# Reading mutations in a minibinder against thymidylate kinase

The starting design is a 63-residue minibinder that lays its strands across helices of bacterial thymidylate kinase. All structures and binding outcomes here come from computation, not experiment.

Target: MRGEGPARGLFVSLEGVEGAGKTTQARMLVDHLERVGIRSVLLREPGGTPMAEAVRAVLLDSRFSICPEAETLLFLAARAQNTAERIRPALESGITVVCDRYSDSTVAYQGYGRGADVEIIRGLLCYATGGLWPDVTILLDLDPSQGLARQTVRNRMEDEPLQFHRRVREGYLAEAEAAPERMRVLDAAASPEILHGTIVGIVMGELARSGQGRRAAGAGGP

Starting design: MVKKDGYTISFISEKYLAEDKNGEPREQEFYYILIQDEDGRLVQAMKFENEKEFLEELKEVLK

In silico complex, binder last:
């Protein structure tokens, strides 16, 4: 009746403008998954490996003036390393990955925010990640003025004018409209408890859908 | 949780405050059956909103 091979882990990302609550919700989600016995790991981007954390320090340092092309390439360097060193191995081991930002951030920030050609960005993302995308992306939608008001110290990206952050938000919403099966939009003005319960419902539902019909991806490759 | 034939079978009931399809916060209750292999990999996950359906499936899984 069943001939199921081992399933790879679920890849979940959280996205949104700064101050939308991504870090809090990602941590709450992983804590829940661990409590119910689902192996999981929390990663952040840029970051997640020693090299990627060094890249993060450069990207967020307000002392640097970084041209848009270099900024994009630095984000993708960090992502390529994190994808190869942490994300793919975890997924192949059946570990659910919860990632605080991933490739949708680059489309939103460097594409819509900075005005780079989104199709060029998608090509670069495919190269950097080998075509890996989250199975589900939780977009925590928040007016950027509210998110920035939550911050007491701002990094280089947060120092951008409000209109930049509004383009980013609109970019996220456009991407979610184009991929409604993968991207779930939540109103981040809701309380953290309500957001958490809603996110748990989405993620556990995706695990159930994936487990029932899932085929093991990439089993066995050294 | 129960170990059977090299698998770990977990069954969980939890209540959440979560938005329904109309955006209204409601207390919701969900039931889960999780099946993990010897390496801890999740090979099957099932979610139920109905206790009767959950118990019926749990009975089948434990056979």

Binder strand 2 runs along target Ile194, Gly197 and Val200, and its Glu14 forms a salt bridge with target Arg35. Strand 3 covers target Gly37, Ile38 and Met204, while strand 4 meets target Gly201 and Ala208. The loop between strands 3 and 4 reaches target Pro6, Arg39 and Ser93.

## Variant 1

What does Met46Val, in strand 4, do to the starting design?

Prediction: It binds better in the model and becomes the working design. Methionine only grazes target Ala208 and Gln212, and valine makes no lasting contact. The benefit may be indirect, since binder Tyr16 gains hydrogen bonds to target His32 and Arg35.

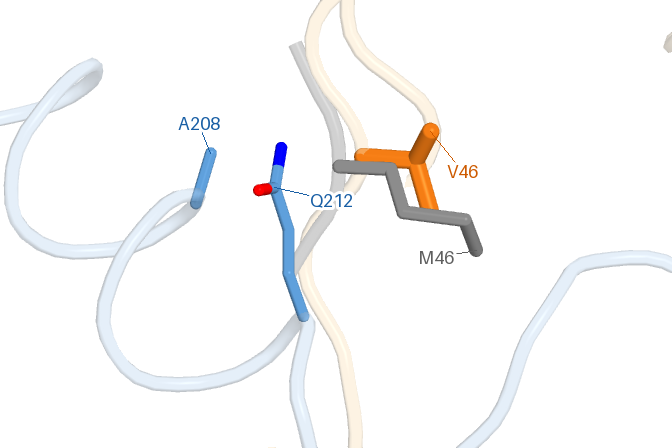
Met46Val near target Ala208 and Gln212, with the old side chain gray, the new one orange and target residues blue. Throughout, dashed lines are the polar contacts of just the one model drawn; some don't hold up in repeat predictions, and the text doesn't count them.

## Variant 2

How does Tyr16Leu/Gln28Ile/Val46Tyr/Glu49Asp fare?

Prediction: Modelled binding is better, and all four mutations carry forward. Leu16 gives up tyrosine's hydrogen bonds but stays against target Gly197 and Val200, a nonpolar patch that plausibly suits leucine. Tyr46 only brushes the target, and positions 28 and 49 make no stable contact. No single mutation can be credited.

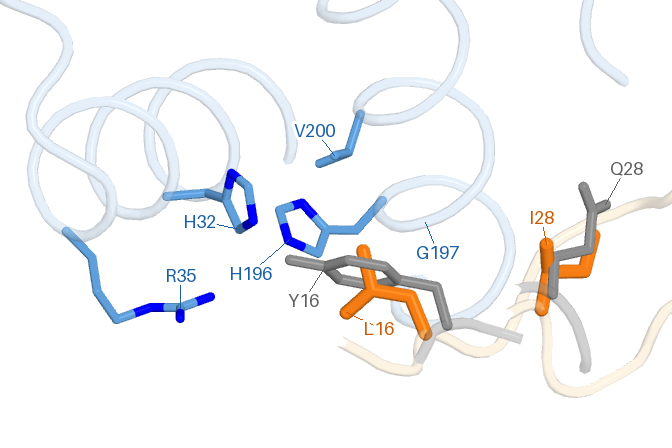
Tyr16Leu/Gln28Ile, with target His32, Arg35, Gly197 and Val200.

## Variant 3

What follows from Leu16Tyr/Leu17Arg/Leu42Lys/Val43Ile?

Prediction: This variant is expected to bind far worse and is dropped. It cannot be placed reliably, so its contacts are unknown. Charges replace Leu17, which lies against target Glu193 and Ile194, and Leu42, against target Leu207, so lost hydrophobic packing is one possible cause.

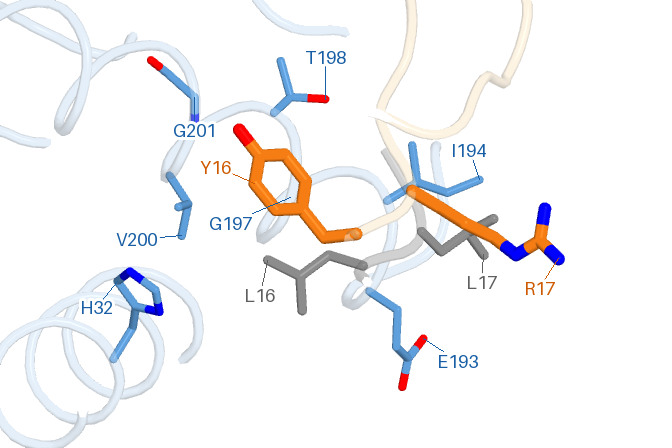
Leu16Tyr/Leu17Arg, with target Glu193, Ile194, Gly197 and Val200.

## Variant 4

Does Tyr46Ile alter binding?

Prediction: Computed binding is about the same, so Tyr46 stays. Isoleucine loses only a faint touch on target Ala208 and Gln212, which apparently contributes little.

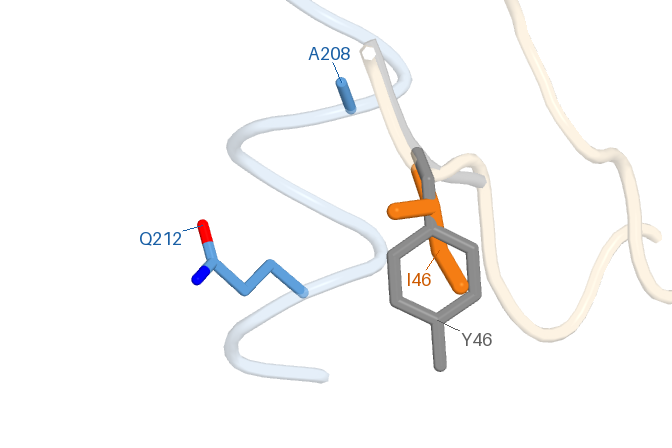
Tyr46Ile near target Ala208 and Gln212.

## Variant 5

What is the effect of Gln36Phe, in strand 3?

Prediction: The variant is predicted to bind better, and Phe36 is kept. Glutamine's hydrogen bond to the backbone of target Gly37 gives way to a ring resting on target Gly37 and Ile38. Binder Leu34 also regains contact with target Val36. Glycine leaves its backbone accessible to a flat ring, and covering this surface seems worth more than the hydrogen bond.

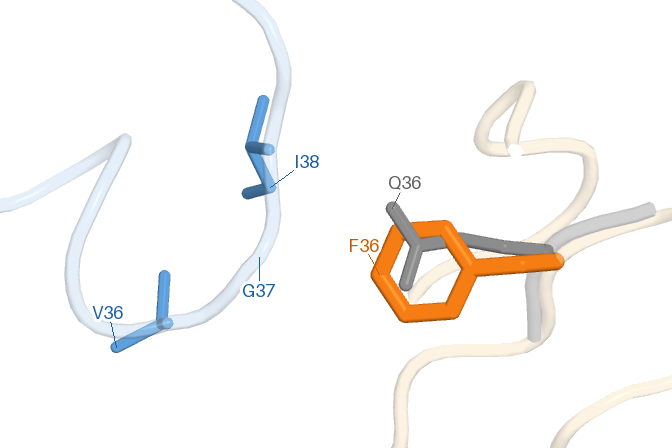
Gln36Phe beside target Val36, Gly37 and Ile38.

## Variant 6

How does Glu19Gln/Lys47Met compare with the working design?

Prediction: Better binding is computed, and both mutations are adopted. Gln19 retains packing against target Ile194 and a backbone hydrogen bond to target Thr198. Met47, like the lysine, lies on target Gly201 and Met204. The contacts alone do not explain the gain, though methionine may cover this nonpolar spot without the cost of burying a charge.

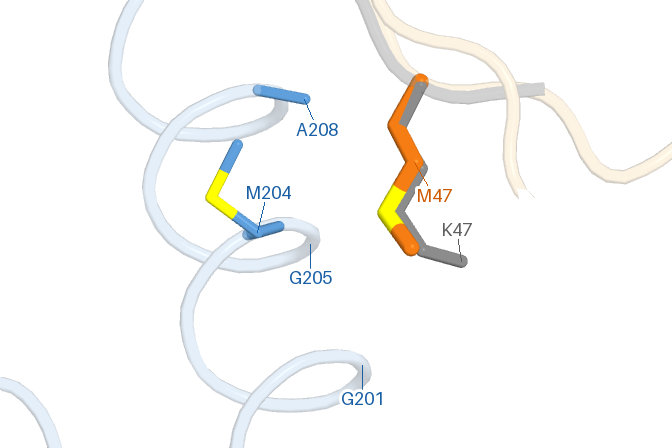
Lys47Met beside target Gly201 and Met204.

## Variant 7

What happens with Leu16Arg, in strand 2?

Prediction: Expected binding is far worse, so Leu16 stays. Arginine still meets target Gly197 and Val200 and adds hydrogen bonds to target His32 and His196. However, it brings positive charge close to target Arg35, and binder Glu14 loses its hold on target His32. Repulsion and that disruption probably outweigh the new bonds.

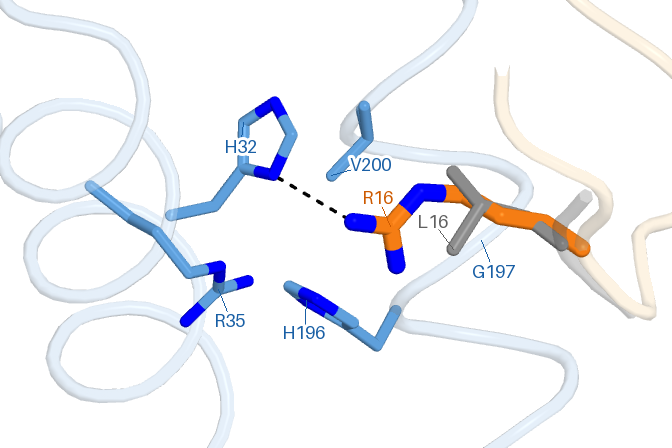
Leu16Arg among target His32, Arg35, His196 and Val200.

## Variant 8

Where does Leu16Phe/Leu17Ile/Gln19Leu/Tyr46Met land?

Prediction: It is roughly level in modelled binding and is not adopted. Phe16 keeps leucine's contacts and adds target His196, Ile17 and Leu19 still lean on target Ile194, and Met46 remains marginal. The bond to target Thr198 survives, as it uses the binder's backbone. Strand 2 appears to tolerate these nonpolar replacements.

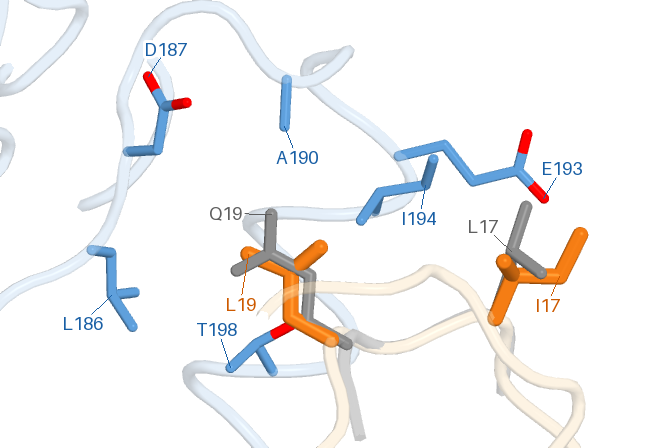
Leu17Ile/Gln19Leu near target Glu193, Ile194 and Thr198.

## Variant 9

What does Val43Glu do in strand 4?

Prediction: Computed binding hardly moves, and Val43 remains. Valine skims target Ala7, whereas glutamate skims target Glu4 and Gln212. A charge this peripheral can probably stay in water.

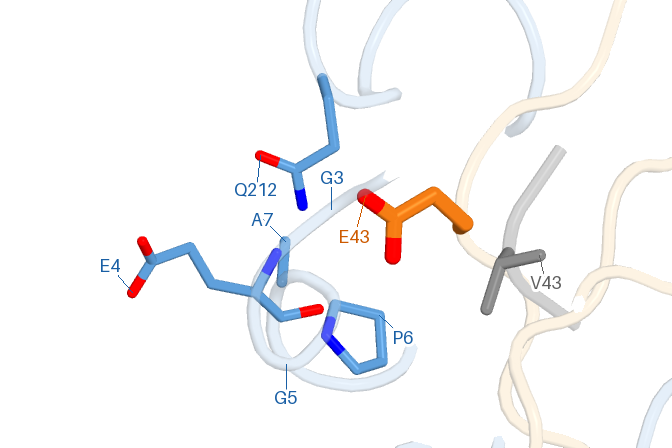
Val43Glu near target Glu4, Ala7 and Gln212.

## Variant 10

How does the loop pair Asp39Tyr/Arg41Tyr perform?

Prediction: Similar binding is expected, and the working design stands. Tyr39 keeps the backbone hydrogen bond to target Arg39 and reaches target Arg2. Tyr41 replaces a like-charge approach to target Arg39 with a hydrogen bond, but loses the bond to the backbone of target Ser93. Gains and losses may cancel.

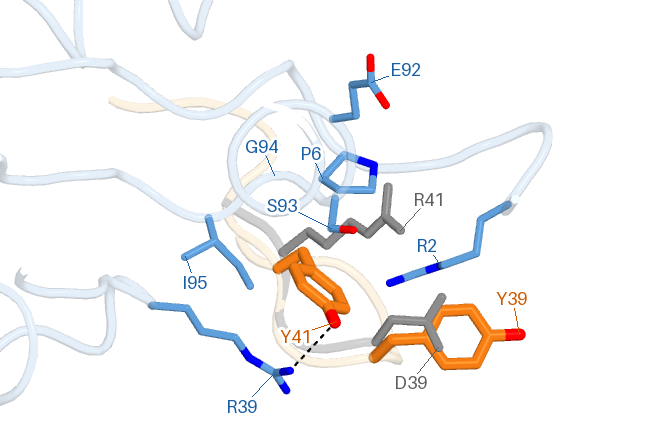
Asp39Tyr/Arg41Tyr near target Arg2, Pro6, Arg39 and Ser93.

## Variant 11

What comes of Leu17Met/Gln19Glu/Leu34Ala/Arg41Lys?

Prediction: The model has it binding far worse, and it is set aside. Ala34 no longer reaches target Val36 and Ile38. Lys41 loses target Pro6 and the hydrogen bond to target Ser93, while Glu19 leaves target Ile194, which Met17 still touches. Thinner packing likely matters, though the mutations' shares are unresolved.

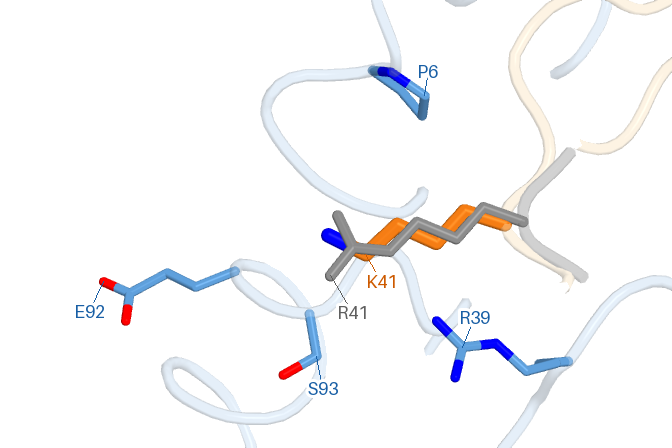
Arg41Lys near target Pro6, Arg39 and Ser93.

## Variant 12

How does strand 2 respond to Leu16Asn/Ala18Arg?

Prediction: Far worse binding is predicted, so neither is kept. Polar Asn16 loses target Val200. Arg18 adds a hydrogen bond to the backbone of target Gly197, but binder Phe30 and Met47 both lose target Gly201. A long side chain replacing alanine may prop the sheet away from the helix.

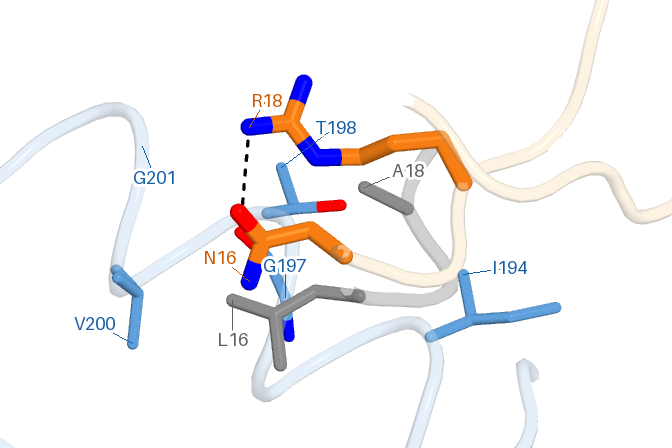
Leu16Asn/Ala18Arg beside target Gly197, Thr198, Val200 and Gly201.

## Variant 13

What does Gln19Glu do alone?

Prediction: Modelled binding is essentially unchanged, and Gln19 stays. Glutamate loses packing against target Ile194 but preserves the backbone bond to target Thr198. This reversal points to Lys47Met as the source of the gain in variant 6, and to the other mutations for the loss in variant 11.

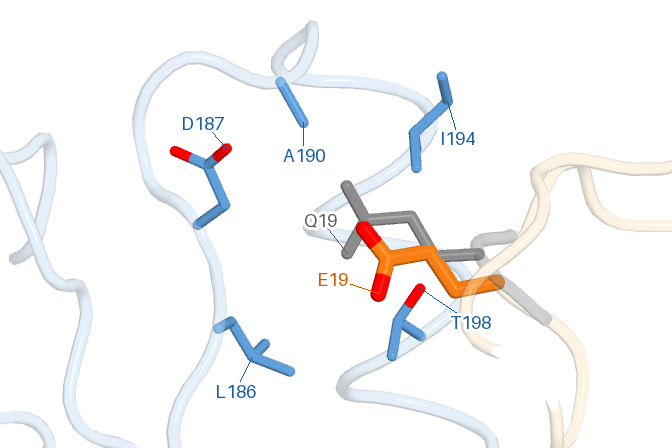
Gln19Glu near target Ile194 and Thr198.

## Variant 14

What results from Gln19Glu/Phe30Val/Phe36Tyr/Met47Glu?

Prediction: The set is computed to bind far worse and is discarded. Val30 loses target Gly201, and Glu47 only grazes the nonpolar patch that methionine covers. Tyr36 trades packing on target Gly37 and Ile38 for a hydrogen bond to that glycine's backbone. Binder Leu16 and Ala18 also lose target Gly197, suggesting a broadly loosened interface.

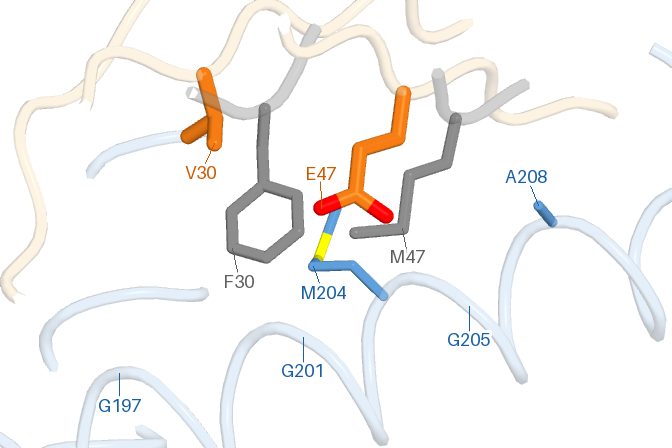
Phe30Val/Met47Glu near target Gly201, Met204 and Gly205.

## Variant 15

How does Glu14Arg/Ala18Gly/Leu34Val/Gln44Tyr turn out?

Prediction: Expected binding is far worse, and the working design is retained. No dependable bound arrangement emerges, so explanations are tentative. Arg14 would put a like charge where glutamate pairs with target Arg35, while Gly18 and Val34 shrink residues that supply packing. The replaced Gln44 has only glancing contacts.

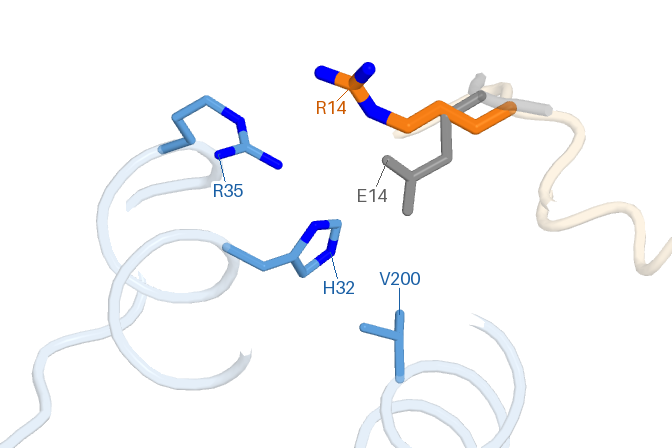
Glu14Arg, with target His32, Arg35 and Val200.

## Variant 16

What does Glu27Leu/Leu34Phe do in strand 3?

Prediction: It binds worse in the model and is not kept. Position 27 makes no lasting contact either way. Phe34 still meets target Val36 and Ile38, but binder Glu14 loses packing against target His32, and binder Ala45 against target Ala208. The larger ring may shift how the sheet sits.

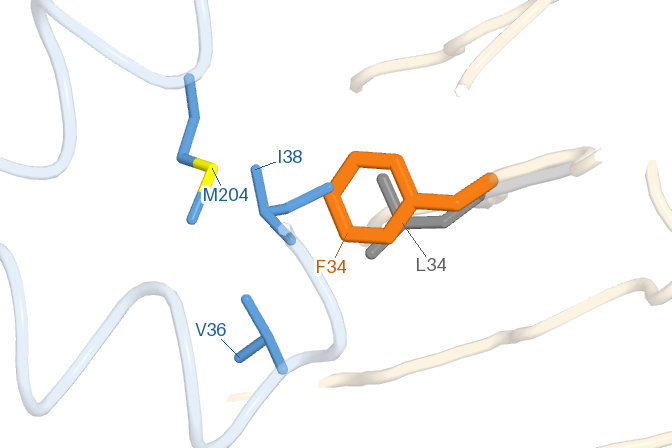
Leu34Phe beside target Val36, Ile38 and Met204.

## What this target wants

The best design is variant 6, predicted to bind far better than the start. It carries Tyr16Leu/Glu19Gln/Gln28Ile/Gln36Phe/Met46Tyr/Lys47Met/Glu49Asp.

Final design: MVKKDGYTISFISEKLLAQDKNGEPREIEFYYILIFDEDGRLVQAYMFDNEKEFLEELKEVLK

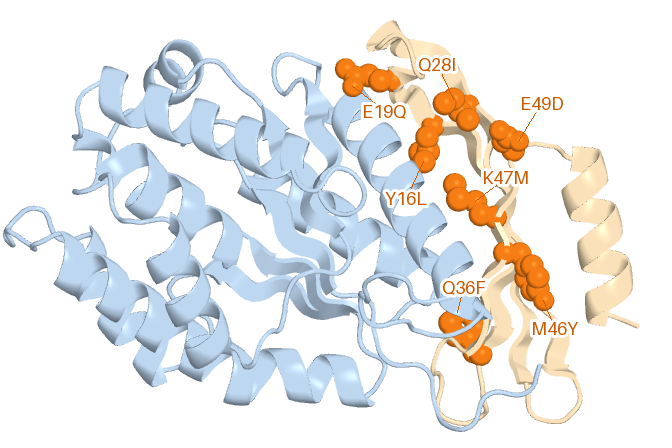
The final complex, with the target pale blue, the binder pale orange and side chains that differ from the start as orange spheres.

The predictions favor a close-fitting nonpolar face. The clearest support is for binder Phe36 over target Gly37 and Ile38, and binder Met47 over target Gly201 and Met204. Combined mutations suggest hydrophobic side chains at binder positions 16, 17, 30 and 42, a small alanine at 18 and a medium-sized leucine at 34, alongside Glu14 paired with target Arg35.

Binder positions 19, 39, 43 and 46 appear more permissive. The predictions disfavor positive charge near target Arg35 and, less certainly, charges on the nonpolar face, bulk at position 18 and resizing at position 34. An added hydrogen bond does not reliably repay lost packing.